A binder to streptothricin hydrolase faces a mixed surface, where nonpolar patches in helices and loops lie among charged and polar side chains. It has to cover the first kind of surface while finding partners for the second. The starting design has 71 residues, arranged as a long basic loop, two helices and a short tail. All structures and binding effects here are computed, not measured, and may be mistaken.

Target: MSKKTALLIIDVQVAMFAGEEGDLYNADRVLNNICTLLKRARSSKTAVIFIQHTDKDGEFQKGKATWQLHPRLHPQENEKVIEKTTWDSFYNTGLEEELKRQGIEKLIIAGMQTEFCLDTTCRRAFSMGYDNILVSDAHSTFDGEILSADQIIKHHNNVLGGRFVQLKSTDEVEF

Starting binder: VFRRRRRRRNRKKGKKGGKKKEIEFLEAMAEAIQEINELAESGELSSEDAYAYYDELSEAADEFYDENFDR

Folding the sequences together gives this model.
């Protein structure tokens, strides 16, 4: 019996594409991949949950244009949006309660930023007992001081894969 | 606070005409979405009508990206 699955889309908000932090690595392709995942999940009636980062001020302040979920990914009425204020999508949020309410045991994970909220959430989900797929070409970040975004993405795929998540590309994910 | 993510940041890169168009488009979309949200919360729009508008906006966004960015 296959485990009940949700697509978890982390922090795909306007600020990532139109904010002050510069250019998200491979932004157009990563966004297209996430849109593809979303369309496939909806067609197969797979649950979809959005995580939306909220800060007290700045680009992620609730109510700002930059805080909004990217319009290509606007939730349907039956899809939950869960706000978070830290890097961990489970910490002090309703995510675990919602996953349990829906009977979810497996997560397909995509979004931003690779080395922050995405990384933290992958590791937390593993520790909580979920089976996880990280979509290797559906997460991204910005260049850092020490490492380029490309290096960060490759490093995290290498570290997380086979340990905390199973890696699959967008085309390899099955719904 | 978002900056508590402890990431390092490069300087903001220079903008091109396509990037300026994207920023303006996303700001207009966010304003439209905020208006629909407010009307739905007040009860002036039914849930069905609000989601029909959200769908229209998502389709417009898909078209914008198809016309202006690599697909």
């Amino acid at each position: 019996m296959s485990k009940k699955t949700a697509l978890l889309i982390i922090d795909v908000q306007v600020a990532m594409f139109a904010g002050e932090e510069g250019d998200l690595y491979n932004a157009d392709r990563v966004l297209n991949n996430i849109c593809t995942l979303l369309k496939r999940a909806r067609s197969s009636k797979t649950a979809v949950i959005f995580i939306q980062h909220t800060d007290k001020d700045g680009e992620f302040q609730k109510g700002k244009a930059t805080w909004q979920l990217h319009p290509r990914l606007h939730p349907q009425e039956n899809e939950k949006v869960i706000e978070k204020t830290t890097w961990d999508s489970f910490y002090n949020t309703g995510l675990e309660e919602e996953l349990k309410r829906q009977g979810i045991e497996k997560l397909i994970i995509a979004g931003m930023q690779t080395e922050f909220c995405l990384d933290t959430t992958c590791r937390r989900a593993f520790s909580m007992g979920y089976d996880n797929i990280l979509v290797s070409d559906a997460h991204s970040t910005f260049d850092g001081e020490i490492l380029s975004a490309d290096q960060i993405i490759k490093h995290h795929n290498n570290v997380l894969g086979g340990r905390f998540v199973q890696l699959k590309s967008t085309d390899e994910v099955e719904f | 606070v978002f900056r508590r993510r402890r990431r390092r940041r490069n300087r903001k890169k220079g903008k091109k005409g396509g990037k300026k168009k994207e920023i303006e488009f996303l700001e207009a979309m966010a304003e439209a979405i905020q208006e629909i949200n407010e009307l739905a919360e007040s009860g002036e729009l039914s849930s069905e009508d609000a989601y029909a508008y959200y769908d229209e906006l998502s389709e417009a966004a898909d078209e914008f990206y198809d016309e202006n960015f690599d697909r």

Each candidate makes changes to the binder and is compared with its parent, the best design so far.

## Candidate 1

Q: What follows from Arg5Pro and Asn10Asp in the long loop, with Tyr65Phe in helix 2?

A: The candidate is predicted to bind much worse. Neither loop residue had a steady contact, but Tyr65 lay against target Leu31, His70 and Arg72 and hydrogen-bonded to His70. Phenylalanine, lacking the hydroxyl, loses that bond and the Leu31 contact, and the binder shifts. This is a plausible cause, though the loop changes may contribute.

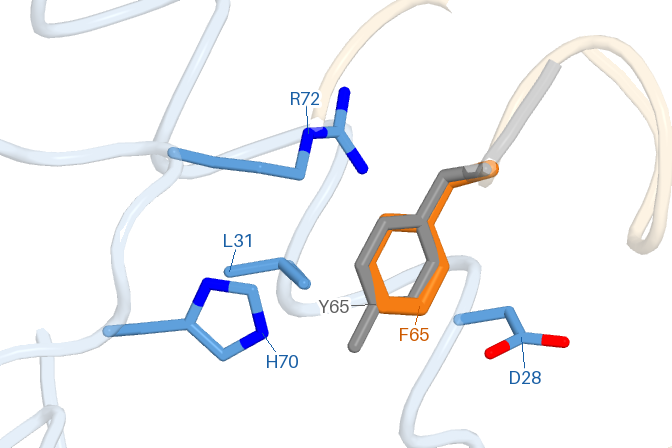
Tyr65Phe near target Leu31, His70 and Arg72, with the old side chain gray, the new one orange and target residues blue. Throughout, dashed lines are the polar contacts of just the one model drawn; only those that persist from model to model count as bonds in the text.

## Candidate 2

Q: How do Lys13Asp in the loop, Ala30Phe in helix 1 and Asp62Glu in helix 2 fare?

A: They are predicted to be severely damaging, and the binder cannot be placed reliably. In the parent, Lys13 has no steady partner, Ala30 rests on target Ala65, and Asp62 forms salt bridges with target Lys39 and Arg72. A ring may not fit where the methyl did, and glutamate may misplace the charge.

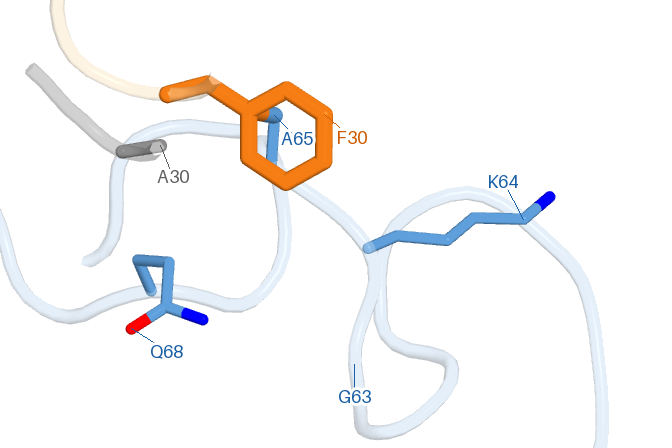
Ala30Phe beside target Gly63, Lys64, Ala65 and Gln68.

## Candidate 3

Q: What about Leu26Ile and Ala30Tyr in helix 1, with Ala61Gly in helix 2?

A: This candidate underperforms badly in silico, with no dependable binding geometry. Leu26 had covered target Val14, His70 and Pro71, and Ala61 had met target Pro71 and Arg72. Altered branching or a missing methyl could loosen that packing, while another ring at 30 suggests crowding near target Ala65.

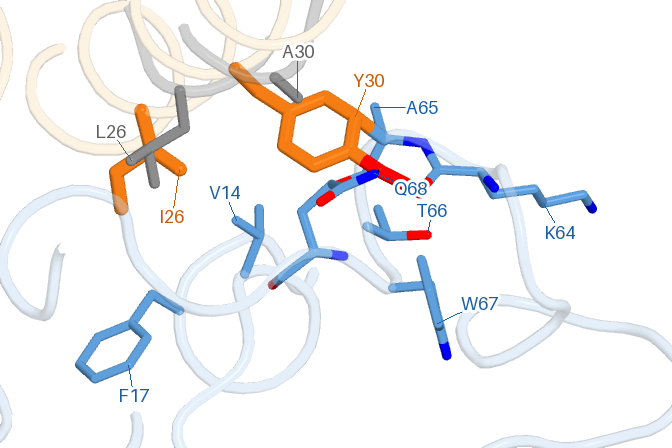
Leu26Ile and Ala30Tyr near target Val14, Phe17, Ala65 and Gln68.

## Candidate 4

Q: What is the effect of Arg5Trp and Arg7Met in the loop, plus Glu22Thr in helix 1?

A: Predicted binding is far worse, and no trustworthy complex emerges. Methionine cannot keep Arg7's salt bridge to target Glu21, and tryptophan adds bulk where there was no steady contact. Removing Glu22's charge from beside target Asp28 should ease repulsion, but any benefit is hidden.

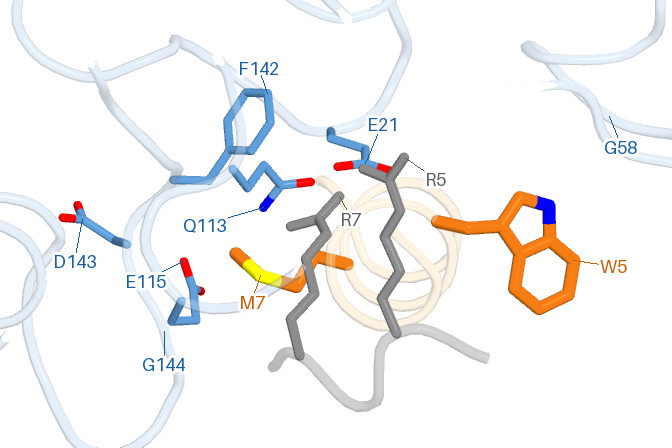
Arg7Met and Arg5Trp, laid onto the parent's pose, near target Glu21, Gln113 and Phe142.

## Candidate 5

Q: How does the loop respond to Phe2Arg, Arg5Thr and Asn10Lys?

A: The changes are predicted to be tolerated, and the parent stays. Phe2 lay against target His53, whereas Arg2, in a shifted complex, lies against target Trp87 and Phe116. Arginine suits aromatic faces, so one contact may replace another. Positions 5 and 10 remain unengaged, and binder Asp62 loses target Lys39 without evident net cost.

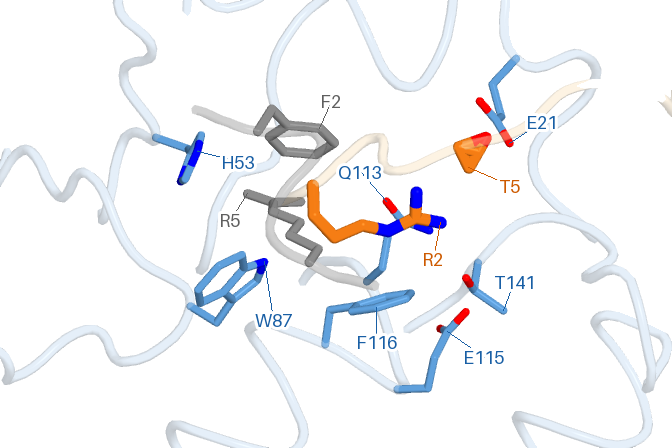
Phe2Arg and Arg5Thr near target His53, Trp87 and Phe116.

## Candidate 6

Q: What comes of Arg4Gln and Arg5Tyr in the loop, with Lys19Tyr in helix 1?

A: The candidate is predicted to bind much worse, and its placement is uncertain. Arg4 had leaned on target Trp87, and Lys19 had hydrogen-bonded to the backbone of target Phe17. Losing three positive charges, or accommodating two new rings, could be responsible.

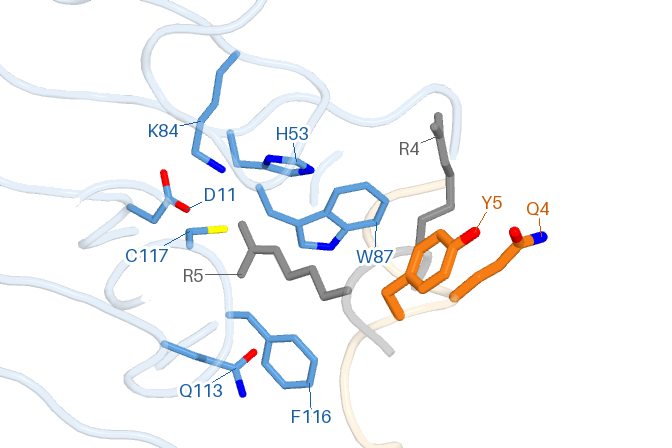
Arg5Tyr and Arg4Gln near target His53, Trp87 and Phe116.

## Candidate 7

Q: Where do Arg3Pro in the loop, Asn37Leu in helix 1 and Tyr65His in helix 2 lead?

A: They are predicted to be highly damaging. Pro3 and Leu37, at previously unengaged positions, only graze the target. His65 hydrogen-bonds to target Asn32 and Arg72 but gives up Leu31 and His70, and the shifted binder loses contacts through Lys19, Ala61 and Asp62. New polar bonds seem a poor substitute for tyrosine's fit.

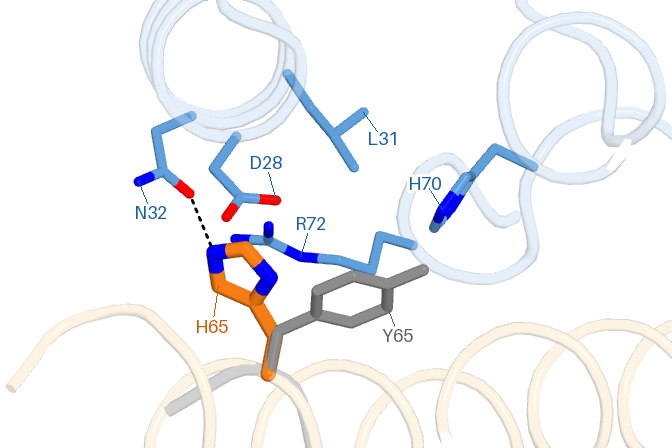
Tyr65His among target Asp28, Leu31, Asn32, His70 and Arg72.

## Candidate 8

Q: What happens with Arg4Tyr and Lys13Glu in the loop, and Ala30Leu in helix 1?

A: The candidate underperforms heavily in silico and finds no convincing placement. It replaces the arginine that met target Trp87, reverses an unpartnered charge and enlarges the residue facing target Ala65. Every larger side chain at 30 has accompanied this result, which suggests limited room without isolating the cause.

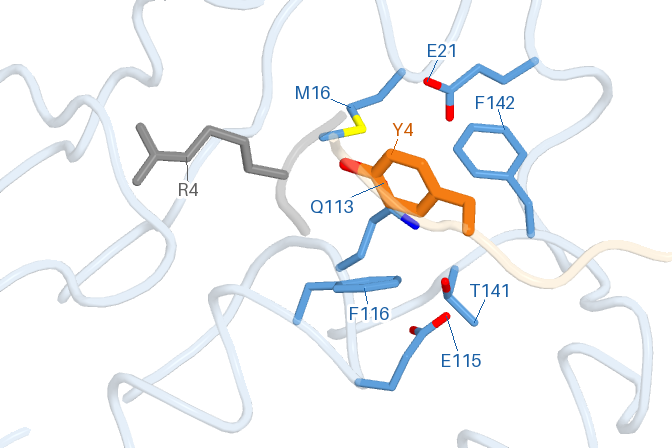
Arg4Tyr, laid onto the parent's pose, near target Met16, Glu21 and Phe116.

## Candidate 9

Q: What do Ala30Gly in helix 1, Asp55Lys in helix 2 and Asp70Asn in the tail do?

A: The candidate is predicted to bind better and becomes the parent. Gly30 only brushes target Ala65 and Gln68, but the binder shifts so that Gln34 reaches target Gly63 and Asn37 hydrogen-bonds to target Gln68. Removing the methyl may let helix 1 settle. Previously unengaged, position 55 now meets target His74, as does binder Ser58, while Tyr54 loses it. Asn70 drops a faint contact with target Asn32. The credit cannot be divided.

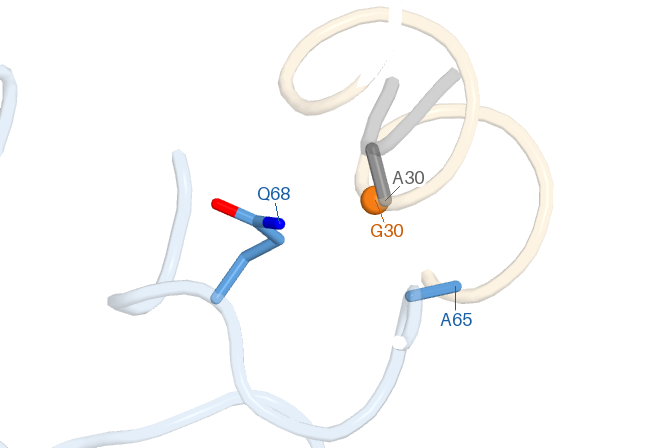
Ala30Gly facing target Ala65 and Gln68.

## Candidate 10

Q: How do Glu27Ile and Asn37Gln in helix 1 fare with Ser47Thr in helix 2?

A: Together they are predicted to be advantageous, and all are carried forward. Glu27 skimmed target Ala18 and Ala65, and isoleucine extends this light contact to Val14 and Thr66. A hydrocarbon probably suits that largely nonpolar patch better than a carboxylate. Gln37 keeps the hydrogen bond to target Gln68, while Thr47 exchanges a hydrogen bond with target Glu77 for packing against it.

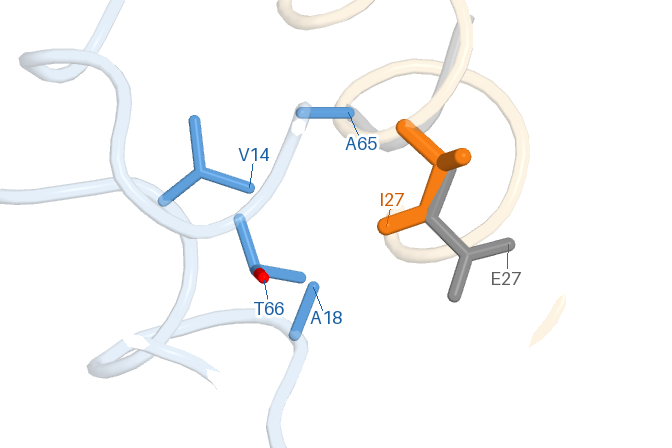
Glu27Ile beside target Val14, Ala18, Ala65 and Thr66.

## Candidate 11

Q: What results from Asn10Ala in the loop, Glu22Asp in helix 1 and Asn70Leu in the tail?

A: Predicted binding is worse. Positions 10 and 70 lose glancing contacts, with target Glu20 and Glu21 and with target Asn32 respectively. Asp22 withdraws from target Asp28, but the binder moves and Lys19 loses its backbone hydrogen bond. Aspartate's lower helix propensity may matter, as these small contact changes give no clear explanation.

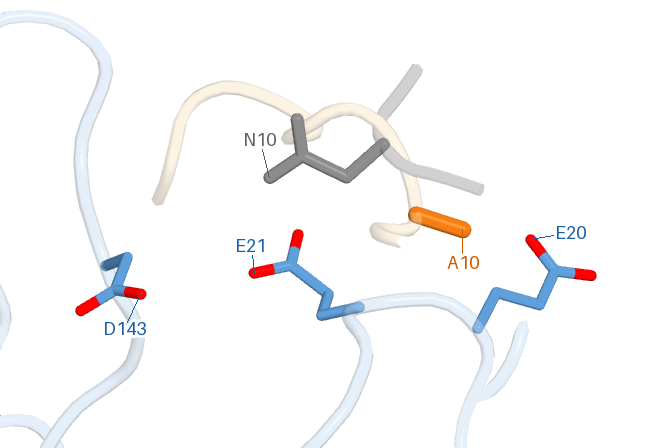
Asn10Ala near target Glu20, Glu21 and Asp143.

## Candidate 12

Q: What is the effect of Phe2Leu in the loop, Glu31Asp in helix 1 and Arg71Glu in the tail?

A: The candidate performs about level with the parent in silico and is not kept. Phe2 now sits among target Met16, His53, Phe60 and Cys117, and leucine reaches the same residues, so an aromatic ring appears unnecessary. Asp31 still grazes target Ala65. Glu71 trades a faint contact with target Asn32 for an unfavorable approach to Asp28.

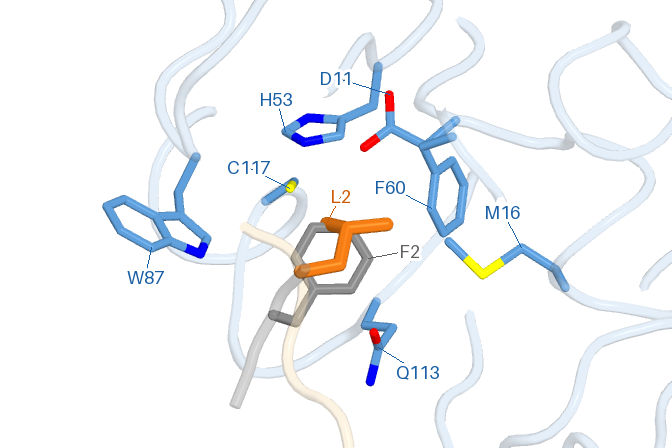
Phe2Leu among target Met16, His53, Phe60 and Cys117.

## Candidate 13

Q: What about Glu31Asn in helix 1, with Ser58Gly and Phe69Ile in helix 2?

A: This candidate outperforms the parent in silico and replaces it. Asn31 keeps a light touch on target Ala65. Ser58 had pressed against target His74, whereas glycine merely skims Pro71, Arg72 and His74. Ile69 meets target Asp28 more fully than phenylalanine did. Binder Tyr51 gains target Pro75, and Asn70 hydrogen-bonds to target Asn32. Smaller side chains may let helix 2 seat better along its length.

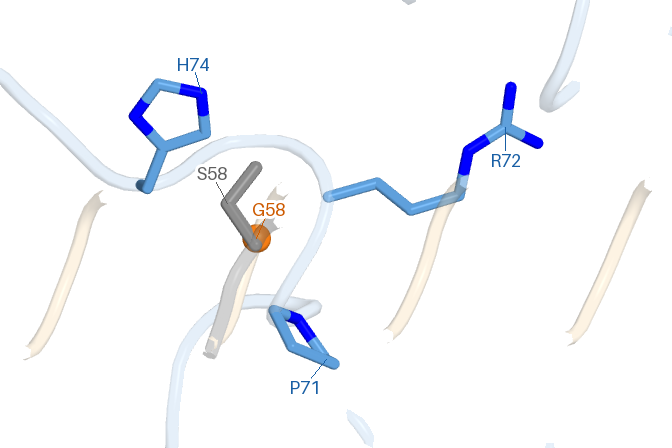
Ser58Gly facing target Pro71, Arg72 and His74.

## Candidate 14

Q: What follows from Ala28Gly in helix 1, Tyr53Asn in helix 2 and Arg71Gln in the tail?

A: The set is predicted to be tolerated but is not adopted. None of these positions holds a steady contact before or after, which probably explains the indifference. Elsewhere, new contacts from binder Arg6 to target Glu21 and Phe142, and from Tyr54 to target His74, bring no clear gain.

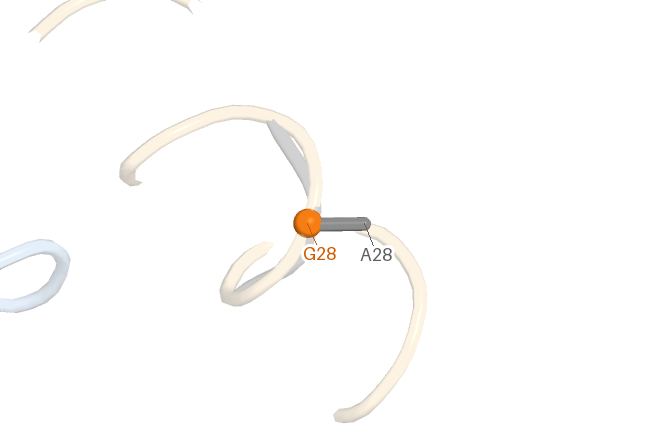
Ala28Gly, with no target residue close enough to draw.

## Candidate 15

Q: How do Lys19His and Gln37Ser in helix 1 combine with Tyr51Asn in helix 2?

A: The candidate is predicted to bind worse. His19 switches its hydrogen bond from the target's Phe17 backbone to Asp23. Ser37 appears too short to reach target Gln68. Tyr51 had spread across target Pro75, Gln76 and Glu77, of which asparagine only brushes the last. Either shortening could account for the decline.

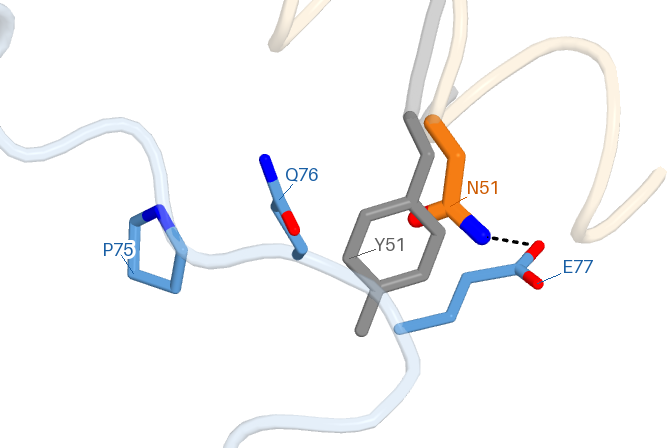
Tyr51Asn beside target Pro75, Gln76 and Glu77.

## Candidate 16

Q: What happens when helix 2 takes Tyr51Ala, Tyr54His and Tyr65Met?

A: These changes are predicted to be damaging. His54 meets target His74 more fully than tyrosine did, but Ala51 leaves the target's Pro75 to Glu77 stretch altogether. Met65 loses target Leu31 and the His70 hydrogen bond, keeping only slight contact with His70 and Arg72. Losing the broad rings at 51 and 65 likely outweighs the gain.

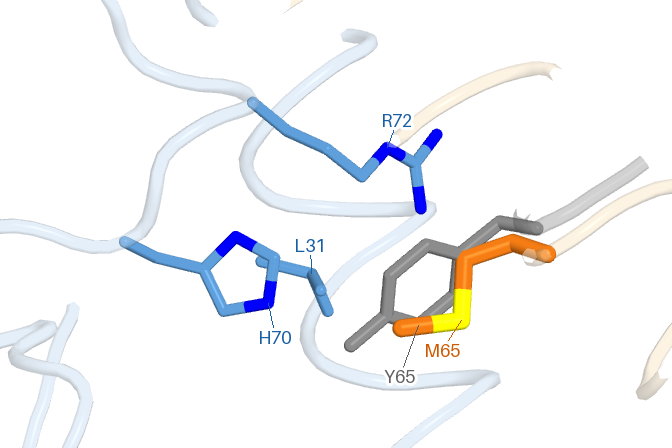
Tyr65Met near target Leu31, His70 and Arg72.

## Candidate 17

Q: What do Arg5Glu in the loop, Lys19Leu in helix 1 and Lys55Asn in helix 2 do?

A: Predicted binding is essentially unchanged, so the parent stands. Position 5 loses target Phe142 and a hydrogen bond to the Asp143 backbone. Leu19 gives up the bond to target Phe17 and just grazes Asp23. Asn55 turns a marginal contact into hydrogen bonds with target His74 and Gln76. Either these compensate, or the lost bonds contribute little.

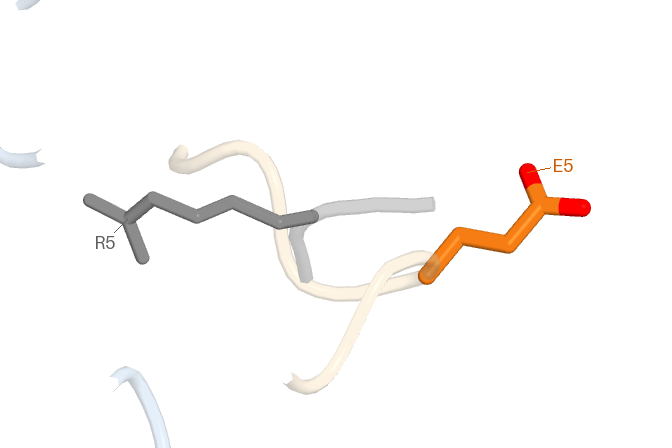
Arg5Glu, with the parent laid onto the new pose and no target residue close enough to draw.

## Candidate 18

Q: What comes of Glu22Arg and Ile33Pro in helix 1, with Ala61Val in helix 2?

A: The candidate is predicted to bind far worse, with no reliable complex. Arginine could in principle pair with target Asp28, which Glu22 should repel. However, Ile33 had rested on target Gln68 and Pro71, and proline there probably disrupts the helix. Valine may also crowd target Pro71, where Ala61 fitted.

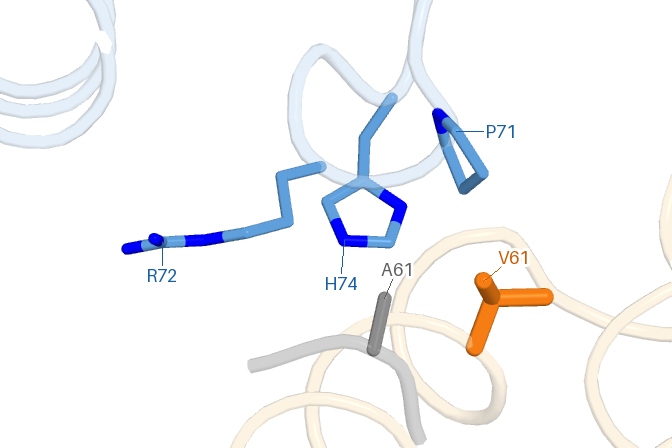
Ala61Val near target Pro71, Arg72 and His74.

## The best design

Candidate 13 is the overall best and is predicted to bind far better than the start, with a confidently modelled interface. It carries Glu27Ile, Ala30Gly, Glu31Asn, Asn37Gln, Ser47Thr, Asp55Lys, Ser58Gly, Phe69Ile and Asp70Asn.

Final binder: VFRRRRRRRNRKKGKKGGKKKEIEFLIAMGNAIQEIQELAESGELSTEDAYAYYKELGEAADEFYDENINR

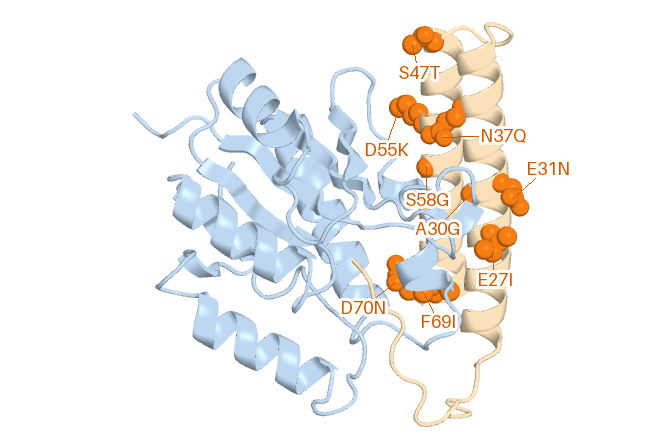
The final complex, with the target pale blue, the binder pale orange and side chains that differ from the start as orange spheres.

## What this target wants

Since the changes came in groups, each preference is an inference. The predictions favor a nonpolar center around target Pro71, made from binder Leu26, Met29, Ile33 and Ala61, with Ile27 nearby. They favor glycine at 30 and 58, where the helices approach the target. Tyrosine suits binder position 51, across target Pro75 to Glu77, and position 65, where it combines packing with a hydrogen bond to target His70.

Around this center, the favored pattern is amide side chains at binder 34 and 37 for target Gln68, Asp62 for target Arg72, and Asn70 for target Asn32. Phenylalanine or leucine at binder 2 fits beside target Met16 and Phe60, although arginine is tolerated in another arrangement.

The predictions argue against bulk at 30, replacing either key tyrosine or Ala61, and proline within helix 1. Binder Glu22 remains near the like charge of target Asp28, but no candidate that changes it improves on its parent.